Minibinder design against a KorA-like protein

The starting design is a helical minibinder of 92 residues that sets its first three helices against a KorA-like protein from Pseudomonadota. All structures and binding outcomes here are predictions, with no experimental measurement behind them.

Target sequence: MTKRDFEAAVKRLQISERGIDMARRVLVGGEAQSLVATDYGVTLGAVTHQVSRVWRTYVDALEVPPDHERVSAVLPKDKAEIVRTWERDSRRNR

Starting design: SLKEEAYELMEELEEKGEEKLEEIEKILKEEYGMSEKKLGIFFEIYTKFFRASDGVADYEPEDVLDEIKDESKEDLEEFIKILKKLLKELEQ

In silico complex, binder last:
Amino acid sequence: MTKRDFEAAVKRLQISERGIDMARRVLVGGEAQSLVATDYGVTLGAVTHQVSRVWRTYVDALEVPPDHERVSAVLPKDKAEIVRTWERDSRRNR
Amino acid sequence: SLKEEAYELMEELEEKGEEKLEEIEKILKEEYGMSEKKLGIFFEIYTKFFRASDGVADYEPEDVLDEIKDESKEDLEEFIKILKKLLKELEQ
């Protein structure tokens, strides 16, 4: 994840500067979550939660390419899995 | 296959467990007796997997599961057992 993409994602979130810093060290700096947890005196689960919040915000903000559209649906599990595979294949083929 | 089973369990854990990651950590420590090192490895796997599942990473979720399998077949079987127990406990 690039520094620019990270900073854009955190602007859309209401998280503390400490939470932002922990997520930055993992997502941009590539540091181990256990090292970050130790350095800030928090649980591994807390670090992972902050990382997942920032990452999900980034993914949700990605631009829709030409000839694509974003859809939301509630589907049976087997169909939802197929849709996830289609989504992944679509991004890889761009 | 074991890899396909692990894949499905990880997807379910991501859906049900995102808001419960500290509870998941507690279960792994107290009920499974995981060392700090193993807990770190587990959460790194979790993070890599959910990043790959969104389809924006340059690696696949299957590649993350291959890292576990390369350690040993027994590690993947144990990983599956842990995921099943976590999911059962999260339903309560």

Binder helix 1 pairs glutamates with target Arg56 and Arg84. Helix 2 covers the target from Thr43 to His49, and helix 3 runs from target Gln33 toward Trp55. Edits always name binder residues, and each trial is made from and compared with the parent, the best design so far.

1. The edits p.Glu44Pro + p.Thr47Asn + p.Phe50Met + p.Arg51His all fall in helix 3. Glu44 and Thr47 hydrogen-bond to target Gln33, Phe50 rests on target Ser52 and Trp55, and Arg51 on target Leu27 and Trp55. Predicted affinity decreases sharply. No reliable pose emerges; proline may disrupt the helix, but its effect is not isolated.

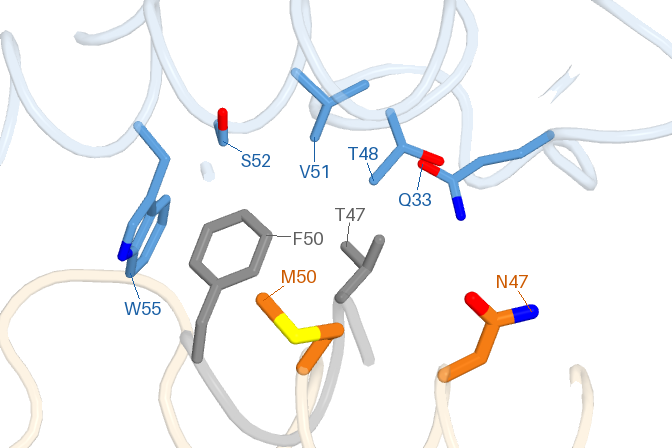
Edits p.Thr47Asn + p.Phe50Met overlaid on the parent's pose near target Gln33 and Trp55, with old side chains gray, new ones orange and target residues blue. Dashes in these pictures mark polar contacts in a single prediction; the text counts only contacts that most of the models share.

2. In p.Glu8Pro + p.Glu44Asn, Glu8 of helix 1 has no lasting target contact, while Glu44 bonds to the backbone of target Gln33. The pair is predicted to diminish binding greatly. Pro8 stays off the interface, and Asn44 only grazes Gln33. Shorter reach, a helix strained by proline, or both could be responsible.

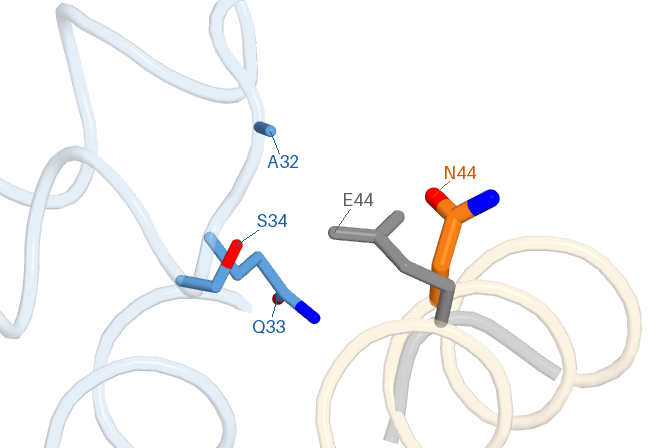
Edit p.Glu44Asn beside target Ala32, Gln33 and Ser34.

3. With p.Glu19Thr + p.Glu25Ser, the residues replaced are loop Glu19, hydrogen-bonded to target His49, and Glu25 of helix 2, bonded to the backbone of target Leu44 and Gly45. Predicted affinity falls steeply, and the binder's placement becomes uncertain. Glutamate suits the exposed backbone amides at the start of a target helix, which serine may be too short to reach.

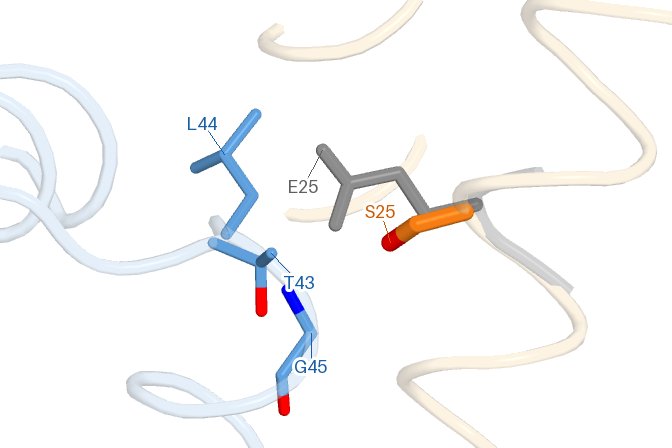
Edit p.Glu25Ser on the parent's pose, by target Leu44 and Gly45.

4. The edit p.Phe43Asn replaces a helix 3 ring lying over target Leu44, Gly45 and Thr48; the residue's backbone also bonds to target Gln33. A large decrease in predicted affinity follows. The new contacts cannot be placed, but a small polar amide probably cannot cover the surface that glycine leaves open.

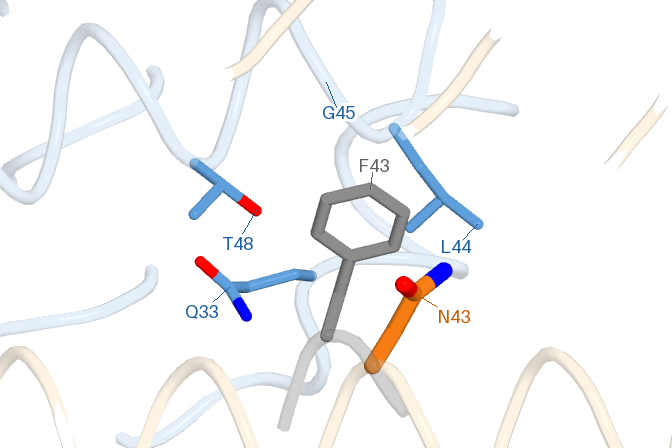
Edit p.Phe43Asn on the parent's pose, by target Leu44, Gly45 and Thr48.

5. In helix 2, p.Glu22Asp shortens a side chain that hydrogen-bonds to target Thr43 and lies against target Gly45 and Ala46. It is predicted to diminish binding. Asp22 keeps the bond but loses the packing, suggesting that glutamate's extra methylene matters even when charge is preserved.

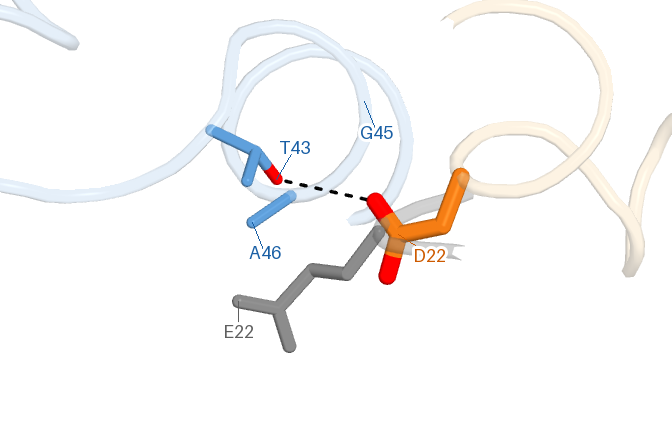
Edit p.Glu22Asp with target Thr43, Gly45 and Ala46.

6. This trial combines p.Tyr46Leu + p.Arg51Pro + p.Asp54Tyr + p.Asp75Asn. Tyr46 touches target Thr48, Arg51 meets target Leu27 and Trp55, and Asp54 bonds to Trp55 and touches target Val59; Asp75 is off the interface. Predicted affinity drops greatly, with no dependable pose. Proline within helix 3 is a plausible cause, though the other edits may contribute.

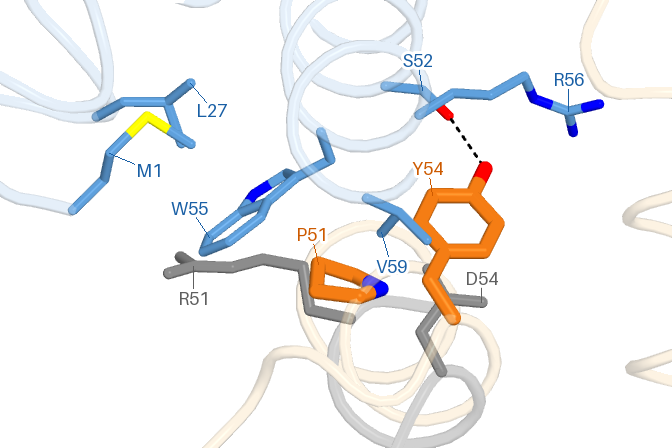
Edits p.Arg51Pro + p.Asp54Tyr near target Leu27, Trp55 and Val59.

7. The set p.Glu15Asp + p.Glu18Val + p.Arg51Lys + p.Asp54His spans helices 1 and 3. Glu15 pairs with target Arg84, Glu18 with target Arg56 and Ser52, and Arg51 and Asp54 flank target Trp55. It is predicted to diminish binding severely. The pose is unresolved, but removing acids that face an arginine-rich surface likely costs electrostatic attraction.

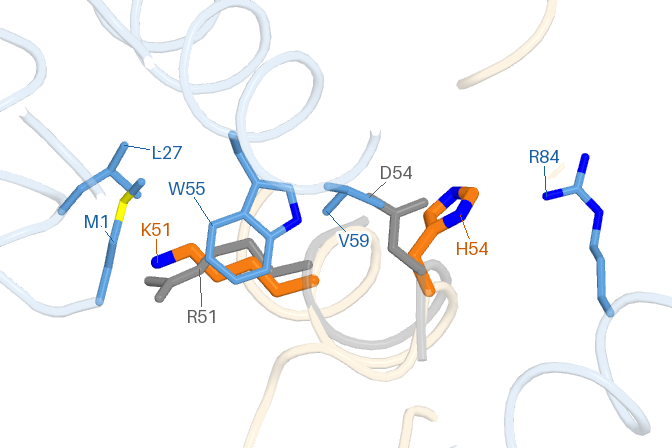
Edits p.Arg51Lys + p.Asp54His on the parent's pose, by target Leu27, Trp55 and Val59.

8. In p.Leu39Tyr, a helix 3 leucine that just brushes target Leu44 becomes aromatic. Predicted affinity decreases greatly, and no convincing complex forms. So faint a contact does not explain this; the larger ring may crowd the interface or the binder's own core.

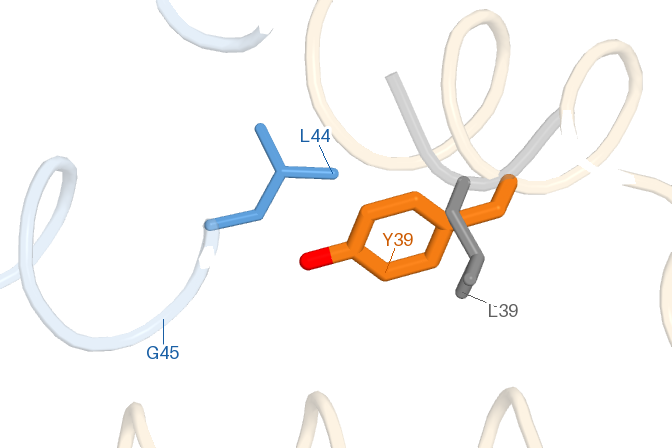
Edit p.Leu39Tyr on the parent's pose, by target Leu44 and Gly45.

9. The edit p.Val56Pro sits in the loop after helix 3, where valine touches target Trp55 and Leu62. It is predicted to boost binding, and the variant becomes the parent. Pro56 keeps those contacts and adds target Tyr58, although binder Asp54 loses its bond to Trp55 and its packing against target Val59. Proline may steady the loop while offering a nonpolar ring to the aromatic patch.

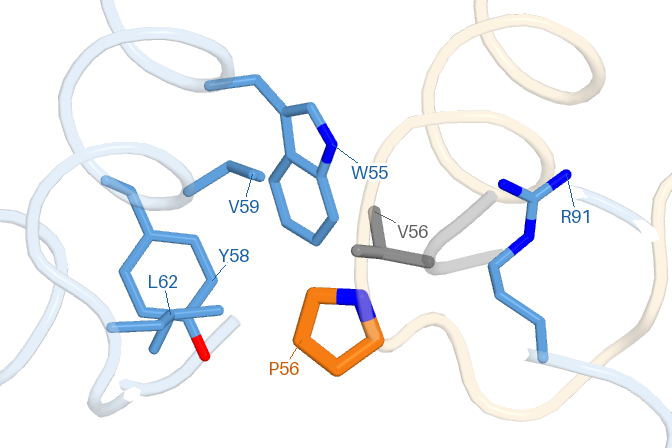
Edit p.Val56Pro with target Trp55, Tyr58 and Leu62.

10. With p.Gly40Asp, an acid replaces a helix 3 glycine in marginal contact with target Ser34 and Leu44. The predicted loss of affinity is large. No trustworthy pose shows why; aspartate may be hard to accommodate as this particular parent sits.

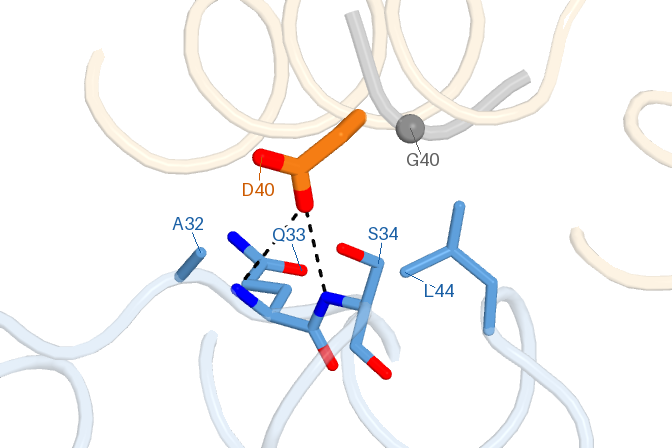
Edit p.Gly40Asp near target Ser34 and Leu44.

11. The pair p.Phe50Glu + p.Arg51Met alters neighbours that share target Trp55, with Phe50 also on target Ser52 and Arg51 on target Leu27. Predicted affinity is essentially unchanged, so the parent stays. Both new residues keep the packing, and Glu50 adds a hydrogen bond to Ser52 and a salt bridge to target Arg56. That arginine also gains contacts with binder Glu14 and Glu18 but loses a bridge to binder Asp54, so gains and losses may cancel.

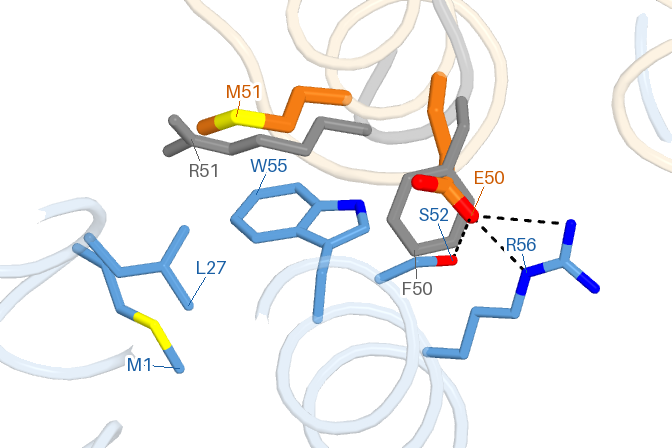
Edits p.Phe50Glu + p.Arg51Met with target Leu27, Ser52, Trp55 and Arg56.

12. In p.Phe43Leu + p.Tyr46Phe + p.Phe50His + p.Ala57Leu, the old aromatic residues together cover target Leu44, Gly45, Thr48, Ser52 and Trp55, while loop Ala57 makes no stable contact. The combination is predicted to diminish binding greatly. It cannot be placed reliably, perhaps because so much of the packing face of helix 3 changes shape at once.

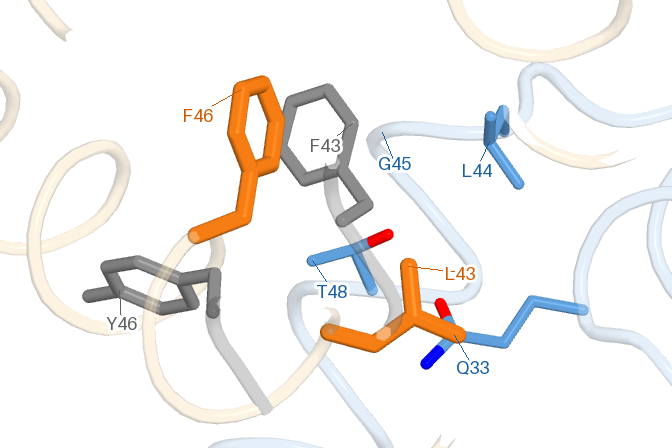
Edits p.Phe43Leu + p.Tyr46Phe near target Leu44, Gly45 and Thr48.

13. The edits p.Arg51Ala + p.Glu62Tyr replace the arginine on target Leu27 and Trp55 and a helix 4 glutamate that, in this parent, pairs with target Arg92. Predicted affinity decreases. Ala51 reaches only Trp55, and Tyr62 finds no lasting partner. Either the lost packing or the lost salt bridge could account for it.

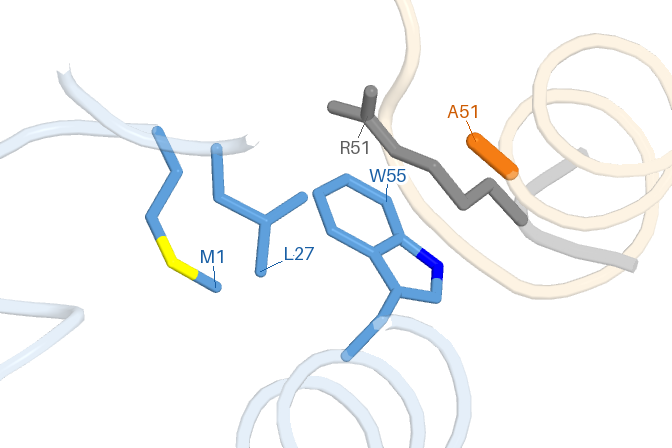
Edit p.Arg51Ala with target Leu27 and Trp55.

14. In p.Glu14Val + p.Phe50Gln, Glu14 of helix 1 has no persistent contact, and Phe50 lies against target Ser52 and Trp55. Predicted affinity increases, and both edits join the parent. Gln50 retains the packing and hydrogen-bonds to the side chain and backbone of Ser52, against which binder Glu18 now also rests. An amide seems well suited to this partly polar site, though Val14, still off the interface, may help indirectly.

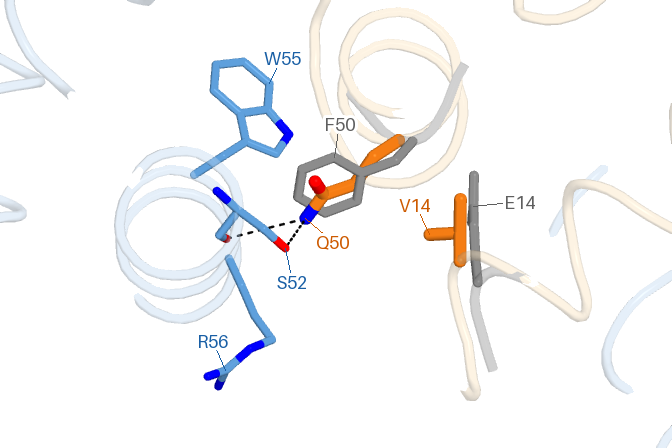
Edits p.Glu14Val + p.Phe50Gln with target Ser52, Trp55 and Arg56.

15. The pair p.Glu18Thr + p.Leu21His changes the glutamate that engages target Ser52 and Arg56, and a helix 2 leucine seated on target Gly45, Thr48 and His49. It is predicted to diminish binding. His21 keeps the same neighbours, while Thr18 hydrogen-bonds to Arg56 but gives up the salt bridge and Ser52. Among other shifts, binder Gln50 loses its bond to the Ser52 backbone. The missing charge and reach at position 18 are a likely cause.

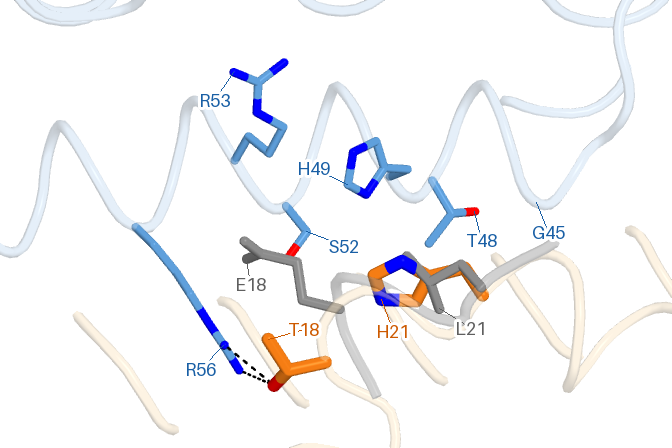
Edits p.Glu18Thr + p.Leu21His with target Thr48, His49, Ser52 and Arg56.

16. With p.Glu19Leu + p.Arg51Glu, the hydrogen-bond partner of target His49 turns nonpolar, and the residue on target Leu27 and Trp55 reverses charge. Predicted affinity falls sharply. Without a credible pose, the effects of the two edits cannot be told apart.

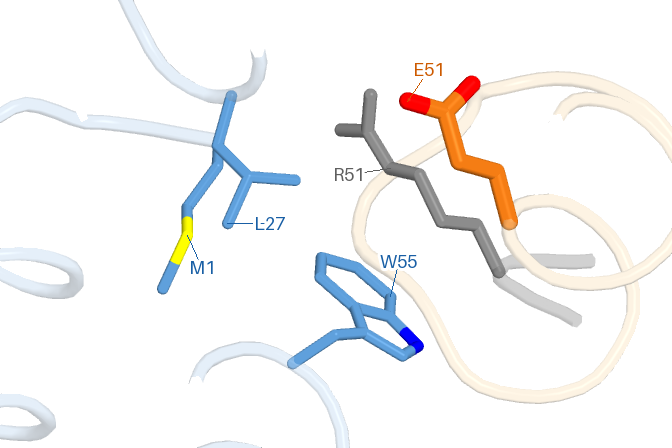
Edit p.Arg51Glu on the parent's pose, by target Leu27 and Trp55.

17. The single edit p.Arg51Tyr puts a ring where arginine lies along target Leu27 and Trp55. A decrease in affinity is predicted. Tyr51 keeps both contacts and adds target Val51, while binder Glu11 and Glu15 gain bridges to target Arg92 and Arg88, respectively. Binder Gln50 loses its bond to the backbone of target Ser52, which may matter, but the contacts do not clearly explain the result.

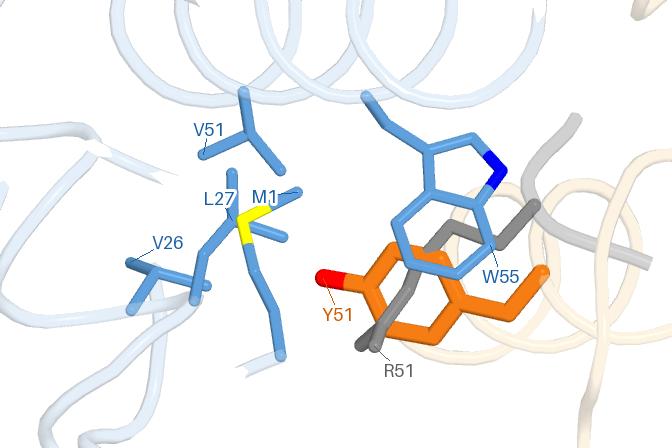
Edit p.Arg51Tyr with target Leu27, Val51 and Trp55.

18. This trial combines p.Leu2Ser + p.Glu19Asp + p.Gly40Asp + p.Asp54Gly. Leu2 is off the interface, Glu19 bonds to target His49, Gly40 grazes target Leu44, and Asp54 skims target Trp55, Val59 and Arg91. The set is predicted to boost binding and is carried forward. Asp40 rests on target Ser34, Asp19 and Gly54 only brush His49 and Val59, respectively, and Ser2 has no steady partner. Since p.Gly40Asp alone fares badly in trial 10, its effect seems to depend on the surrounding sequence, and no single edit can take the credit.

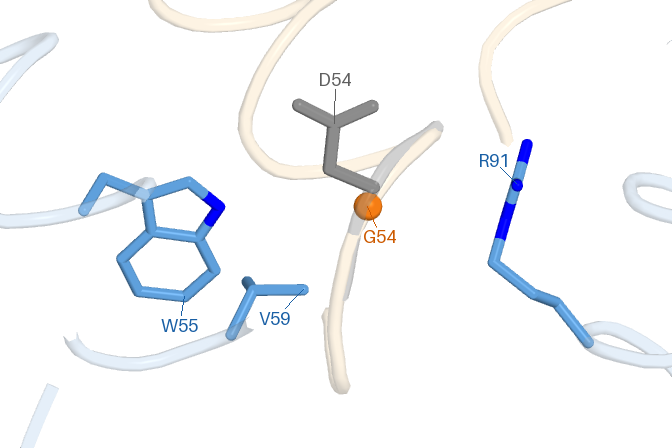
Edit p.Asp54Gly with target Trp55, Val59 and Arg91.

The best design overall comes from trial 18, with predicted affinity far above that of the start and a confidently modelled interface. It carries p.Leu2Ser + p.Glu14Val + p.Glu19Asp + p.Gly40Asp + p.Phe50Gln + p.Asp54Gly + p.Val56Pro.

Final design: SSKEEAYELMEELVEKGEDKLEEIEKILKEEYGMSEKKLDIFFEIYTKFQRASGGPADYEPEDVLDEIKDESKEDLEEFIKILKKLLKELEQ

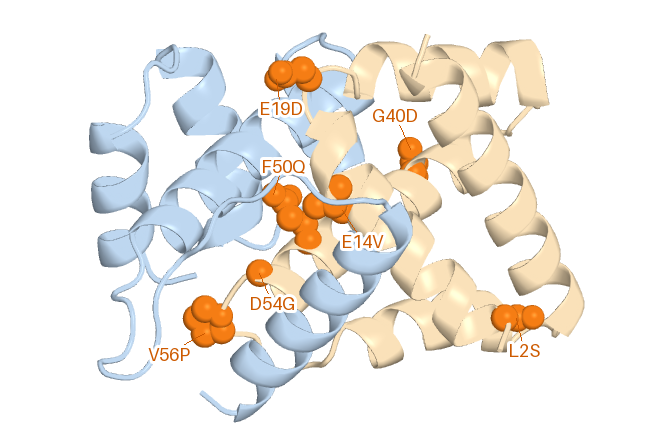
The final complex, with the target pale blue, the binder pale orange and side chains that differ from the start as orange spheres.

The predictions favor a binder that covers the target patch around Gly45 and Thr48 with large, mostly nonpolar side chains, here Leu21, Phe43 and Tyr46, with the clearest evidence for Phe43. Around these they favor long acids: Glu22 at target Thr43, Glu25 at the backbone of target Gly45, and Glu11, Glu15 and Glu18 opposite target Arg88, Arg84 and Arg56. Binder Glu44 and Thr47 supply hydrogen bonds to target Gln33.

Near target Trp55, the favored residues are a glutamine at binder position 50 that both packs and bonds to target Ser52, an arginine at 51 that reaches target Leu27, and a loop proline at 56 against target Tyr58. The predictions argue against shortening Glu22, putting a small polar residue at 43, or placing tyrosine at 39 or 51. Less directly, because these edits come only in combinations, they also disfavor prolines within helices and removal of the acids at binder positions 18 and 25.